Substitutions in a nanobody modelled against a MarR family regulator

The target was a DNA-binding MarR family transcriptional regulator from Cytophagales. The site was mostly helical, mixing hydrophobic side chains with charged and polar ones, and also took in some loop residues. Nothing was tested at the bench, so all structures and effects on binding are a model's predictions.

Target sequence: MSIEKDIQQNSFKSPYSKAVINIFYTNNWLTSLQMEIFKPFDLTPQQYNVLRILRGQYPEPITVIAIIERMLDKMSNASRLVDKLLAKDLVIRKVCPNDRRAVDVIITQKGLDLLAELDVLQQKWEEQLYGLTECEANQLSCLLDKLRNSEPSNELEELTKKITNN

Starting nanobody sequence: QVQLQESGGGLVQPGGSLRLSCAASGRIFEIISVSWFRQAPGKEREFVAVAKYNGGKRFYADSVQGRFTVSRDDAKNTVYLQMNSLKPEDTAVYYCAIEVIGLLLFGVVYWGQGTQVTVSS

Folding the sequences together gives this model.
């Protein structure tokens, strides 16, 4: 199945446009697969992200600041996410013995059990993502990195200066 | 799809030692941690030990601290649990678990099938 078929486009004149649109479409497609995994568990992706970070640190409790530093979405309100997970008994708060104002968070056994069920679903869904060879996956990663590391042209910078000075 | 197989369980007298092995095969991605859990009959599964790959930290349940040691052989994709000074309370099915970075979600844990450890005189 091609990007032209998926978005009902007859053709692309530019391989650059085709590649960029394909990146956006593929991101949306991957996001929809993730949402199917979360749906039976009444979790948002951000709530899941907090739980997986805490599992990765288990049995060590960590602070809300440390959770934020590991989040994929740095702008998430981690304190509110922790409160929602606490209400579901998926996490608990521990008060730091040396500083009563510091609060650590740790995942509960209920939270670990819930993630174990999600892991089973993730494994099943991920099997369909091995359509690329290892060589192709490596090449794709390199090309995506190259795309993001391009610098703006001097011409673009000069045009921007011209517009803002006029 | 990582597959885990535990081995090295068996019957041992109190005070004895066992070394459990957990061999990983399949598509092994970036490993976050390797853990051991155990479940005695009629009880909940409980944490025993973990080896973190980032930073090299190891943690142990209080009940096994100083008696059990977790280690790994990355060349063989194998993790070990050395169990010394075994007590009847250590009788359980022991499970290994490996957390890796998944394709759709940033963490996924695979579990082994378990190996029986029995400590009795």

Numbering is sequential along each chain and follows no antibody scheme. The starting nanobody, the first lead, made most of its contacts through its third binding loop, CDR3. Its Leu104 and Leu105 lay among target Leu33, Ile37, Phe38, Tyr48 and Trp125. CDR2 and the framework met the target loop from Tyr58 to Glu60, while CDR1 rested on target Tyr130.

Trial 1 combined p.Phe59Asn in CDR2 with p.Leu104His and p.Val109Asp in CDR3, and ranked far worse than the current lead. Phe59 had covered target Pro59 and Glu60, Leu104 had occupied the hydrophobic patch, and Val109 had touched target Arg55. The variant could not be placed reliably. Making three nonpolar contact residues polar probably cost packing, but no single substitution could be blamed.

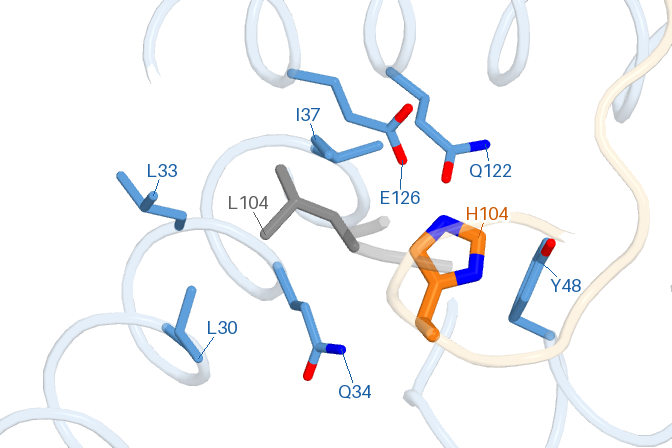
Binder p.Leu104His, laid onto the earlier pose near target Leu33, Gln34 and Ile37, with the old side chain gray, the new one orange and target residues blue. Dashes in these pictures mark polar contacts in a single prediction; the discussion ignores those that don't recur across predictions.

Trial 2, p.Phe106Asp in CDR3, gave a poorer predicted binder. The phenyl ring had lain against target Arg52 and Leu72. Aspartate might pair with an arginine, but it offers little to a leucine, and no dependable pose emerged.

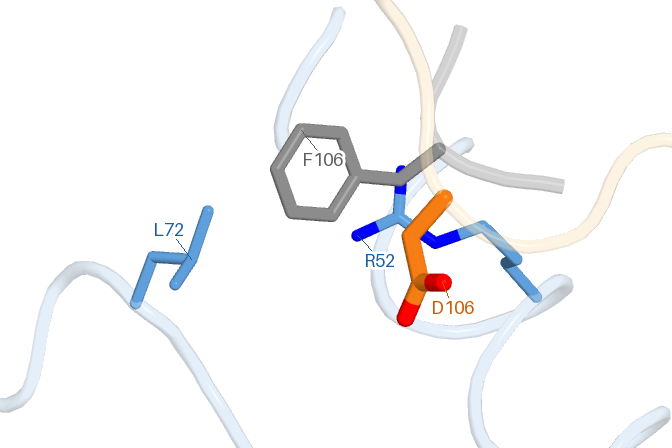
Binder p.Phe106Asp beside target Arg52 and Leu72.

Trial 3 made p.Val50Ile in CDR2 and scored below the current lead. Valine had only grazed target Tyr58 and Pro59. With the variant's placement uncertain, the contacts did not explain the cost of an extra carbon.

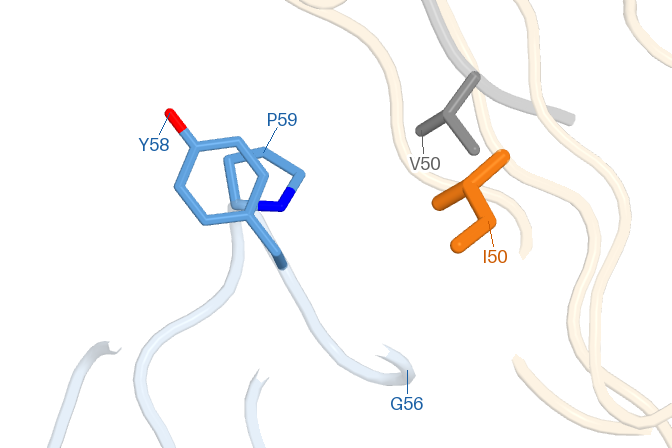
Binder p.Val50Ile near target Gly56, Tyr58 and Pro59.

In trial 4, the CDR3 pair p.Phe106Met and p.Val108Tyr weakened the modelled interaction. A flexible chain replaced the ring beside target Arg52 and Leu72, and a bulky ring replaced the valine beside target Asp119 and Gln122. Either could have been responsible, and the new contacts were unresolved.

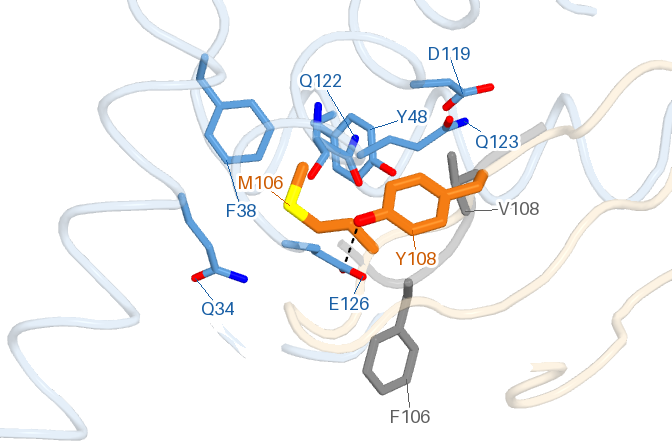
Binder p.Phe106Met and p.Val108Tyr with target Phe38, Tyr48, Asp119 and Gln122.

Trial 5, p.Leu103Arg in CDR3, was expected to hurt binding. Leucine had nestled against target Glu126, Leu129 and Tyr130, with its backbone hydrogen-bonded to Glu126. Despite that nearby acid, arginine yielded no trustworthy pose, suggesting that nonpolar packing mattered more here than a possible charge pair.

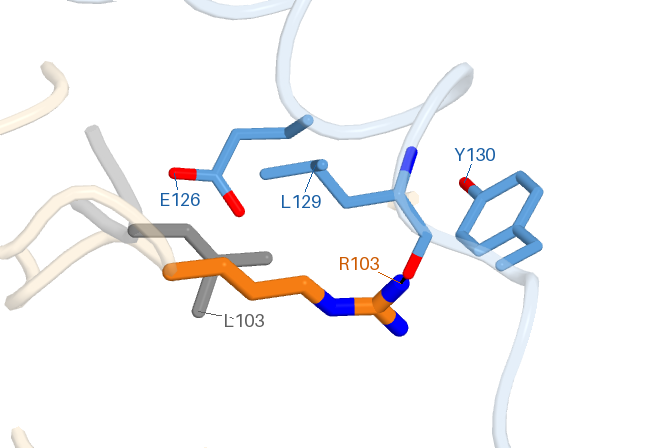
Binder p.Leu103Arg beside target Glu126, Leu129 and Tyr130.

Trial 6 introduced p.Phe106Ala, which ranked worse than the current lead. The pose was uncertain, but alanine removed the ring without adding charge. Lost packing against target Arg52 and Leu72 therefore offered a shared explanation for this result and the aspartate one.

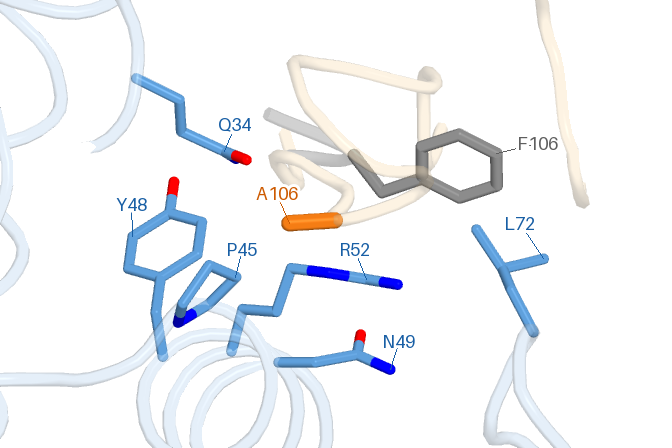
Binder p.Phe106Ala with target Tyr48, Arg52 and Leu72.

Trial 7, p.Glu99Asp in CDR3, scored below the current lead. Glutamate had formed a salt bridge with target Arg55, and the variant had no reliable placement. Aspartate kept the charge but lost a methylene, so the side chain's shape or nonpolar surface seemed to matter.

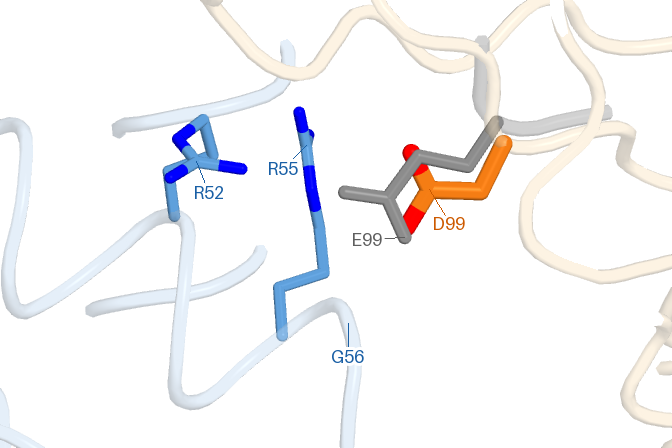
Binder p.Glu99Asp near target Arg52 and Arg55.

Trial 8 paired p.Phe29Ile in CDR1 with p.Leu103Glu in CDR3 and produced a poorer predicted binder. Both original residues had leaned on target Tyr130. The new acid may have been repelled by target Glu126, although the doubtful pose and the accompanying substitution left that open.

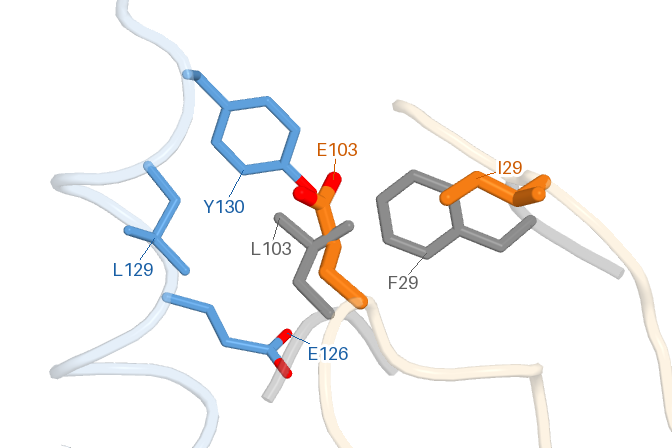
Binder p.Leu103Glu and p.Phe29Ile, laid onto the earlier pose, with target Glu126, Leu129 and Tyr130.

Trial 9, p.Val108Leu in CDR3, scored above the current lead and was carried forward. Leucine kept valine's contacts with target Asp119 and Gln122 and also reached Gln123. Elsewhere, binder Phe29 lost contact with target Tyr130, and binder Lys52 with target Gln57 and Tyr58. Broader packing along the helix apparently outweighed those losses.

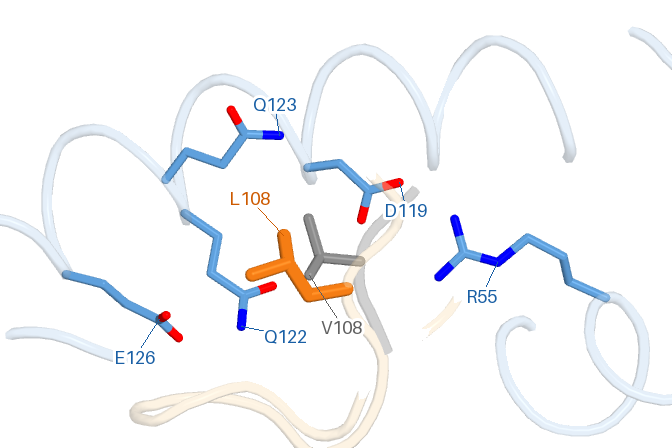
Binder p.Val108Leu beside target Asp119, Gln122 and Gln123.

In trial 10, p.Gly102Asp and p.Leu108Arg in CDR3 made the modelled interaction far weaker. Glycine had just brushed target Gln122 and Glu126, and the variant could not be positioned with confidence. Aspartate may have restricted the loop or repelled Glu126, while arginine may have spoiled leucine's fit against the helix.

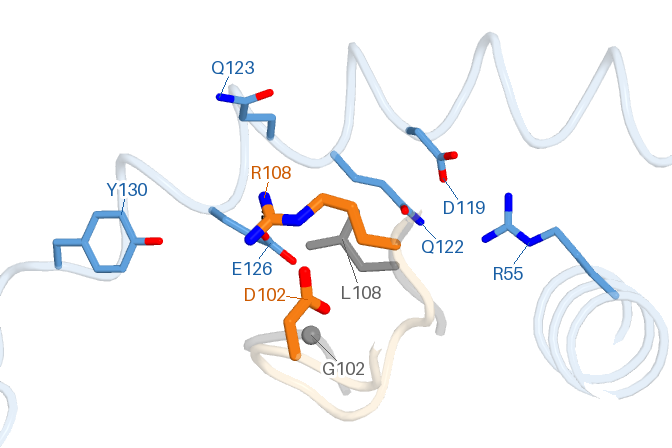
Binder p.Leu108Arg and p.Gly102Asp with target Asp119, Gln122, Gln123 and Glu126.

Trial 11 combined p.Lys52Tyr and p.Lys57Arg in CDR2 with p.Val109Gln in CDR3, giving a better predicted binder that became the current lead. The pose shifted. Lys52 had hydrogen-bonded to the backbone of target Gly56, whereas Tyr52 lay against target Arg70. Lys57 had no stable partner in the previous lead, but Arg57 bonded to the backbone of target Glu69, albeit near the like charge of target Lys74. Gln109 still touched target Arg55, without valine's backbone hydrogen bond to target Gln123. The gain could be credited only to the three together.

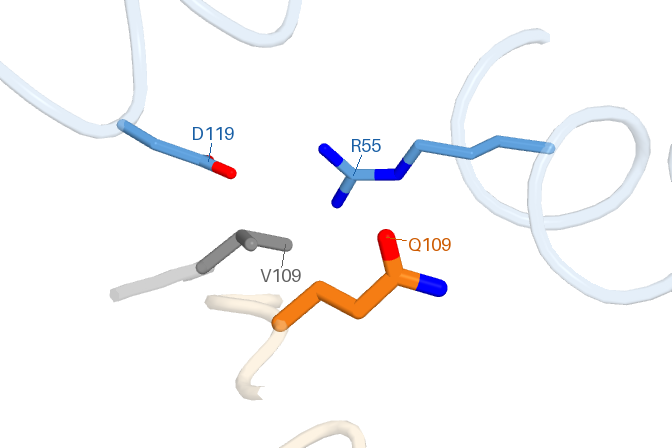
Binder p.Val109Gln near target Arg55 and Asp119.

Trial 12 made p.Glu99Leu and p.Phe106Trp in CDR3 and ranked far better, so both were kept. In the previous lead, Glu99 had formed salt bridges with target Arg52 and Arg55, and Phe106 had rested on target Tyr48. Now Leu99 lay against Arg55, and Trp106 spanned target Arg52 and Leu72. The pose moved again, bringing framework Phe37 and Phe47 onto target Tyr58 and taking binder Tyr52 off target Arg70. Arginine has a hydrocarbon stem and a flat head, which may explain why nonpolar partners suited it despite the lost salt bridges. Neither substitution was tried alone.

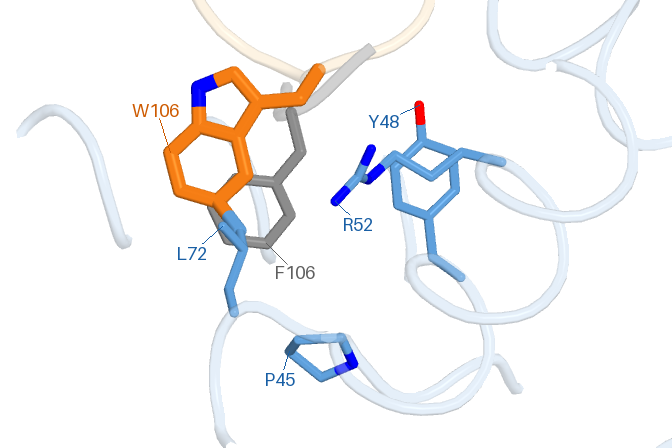
Binder p.Phe106Trp with target Pro45, Tyr48, Arg52 and Leu72.

Trial 13, p.Phe29Leu in CDR1 with p.Arg57Gly in CDR2, scored far below the current lead. In that lead, Phe29 touched target Tyr130 and Arg57 formed a salt bridge with target Glu60. No convincing pose was found for the variant. Removing an aromatic ring and a charge pair plausibly loosened two separate supports of the interface.

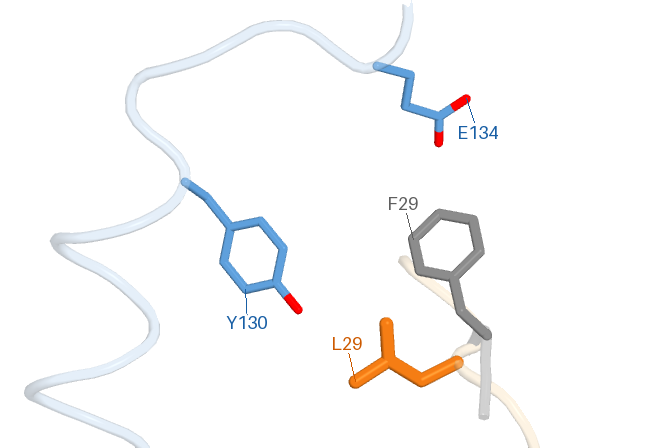
Binder p.Phe29Leu near target Tyr130 and Glu134.

Trial 14, p.Leu104Phe in CDR3, was expected to hurt binding greatly. Leucine had fitted among target Leu33, Gln34, Ile37, Gln122, Trp125 and Leu129, with backbone hydrogen bonds to Gln34 and Glu126. Phenylalanine touched only target Leu30 and Trp125 and lost those bonds, suggesting that the rigid ring did not fit the pocket. Gains elsewhere, including a salt bridge from binder Arg27 to target Glu134, did not compensate.

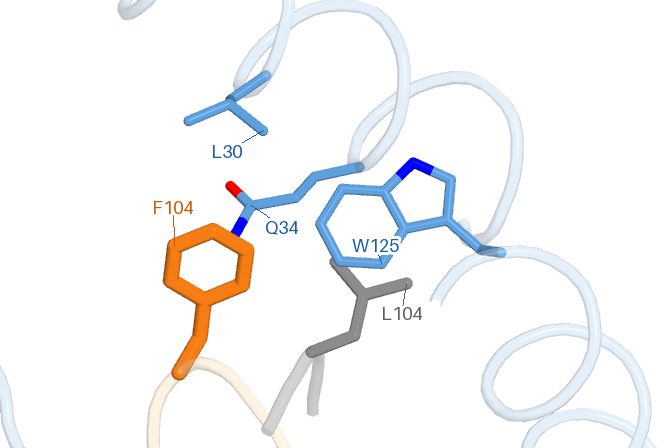
Binder p.Leu104Phe, with the old binder laid onto the new pose, beside target Leu30, Gln34 and Trp125.

Trial 15 paired p.Tyr52Trp in CDR2 with p.Gly107Asp in CDR3 and ranked worse than the current lead. Tyr52 had hydrogen-bonded to target Glu60 and the backbone of target Gln57. Tryptophan touched both but bonded to the backbone of target Gly56 instead. Asp107 gained a salt bridge with target Arg52, while its backbone kept glycine's bond to target Tyr48 and exchanged target Gln122 for Arg55. Binder Leu104 also lost packing against target Gln34. The new charge pair apparently did not repay these rearrangements.

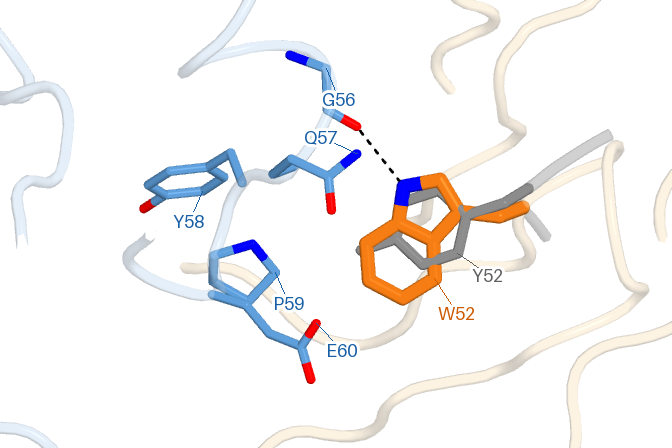
Binder p.Tyr52Trp with target Gly56, Gln57 and Glu60.

The best design overall came from trial 12 and ranked far better than the start, with a confidently predicted interface. It carried p.Lys52Tyr, p.Lys57Arg, p.Glu99Leu, p.Phe106Trp, p.Val108Leu and p.Val109Gln.

Final nanobody sequence: QVQLQESGGGLVQPGGSLRLSCAASGRIFEIISVSWFRQAPGKEREFVAVAYYNGGRRFYADSVQGRFTVSRDDAKNTVYLQMNSLKPEDTAVYYCAILVIGLLLWGLQYWGQGTQVTVSS

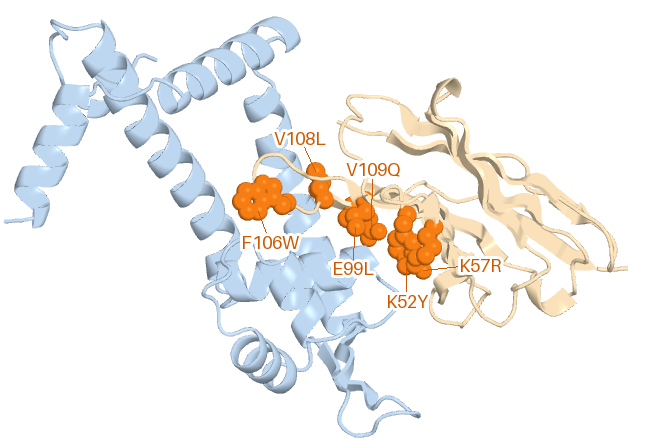
The whole final complex, with the target pale blue, the binder pale orange and side chains that differ from the start as orange spheres.

Against this target, the predictions favored a largely hydrophobic CDR3 held by backbone hydrogen bonds. Binder Leu103, Leu104 and Leu105 carried the core packing, with Gly107 bonding through its backbone and leucine preferred to valine at 108. A large aromatic residue suited position 106, facing target Arg52 and Leu72, and the best result paired tryptophan there with Leu99 against target Arg55.

Around that core, the favored design set binder Phe37, Phe47 and Phe59 along the target's Tyr58 to Glu60 loop, and binder Phe29 on target Tyr130. Binder Tyr52 and Arg57, which arrived together with Gln109, gave target Glu60 polar partners. The predictions argued against phenylalanine at 104, small side chains at 106, isoleucine at 50 and aspartate at 99. Every variant that put a charged residue within positions 102 to 108 also ranked worse, even where an opposite charge lay nearby, although several of those carried other substitutions too.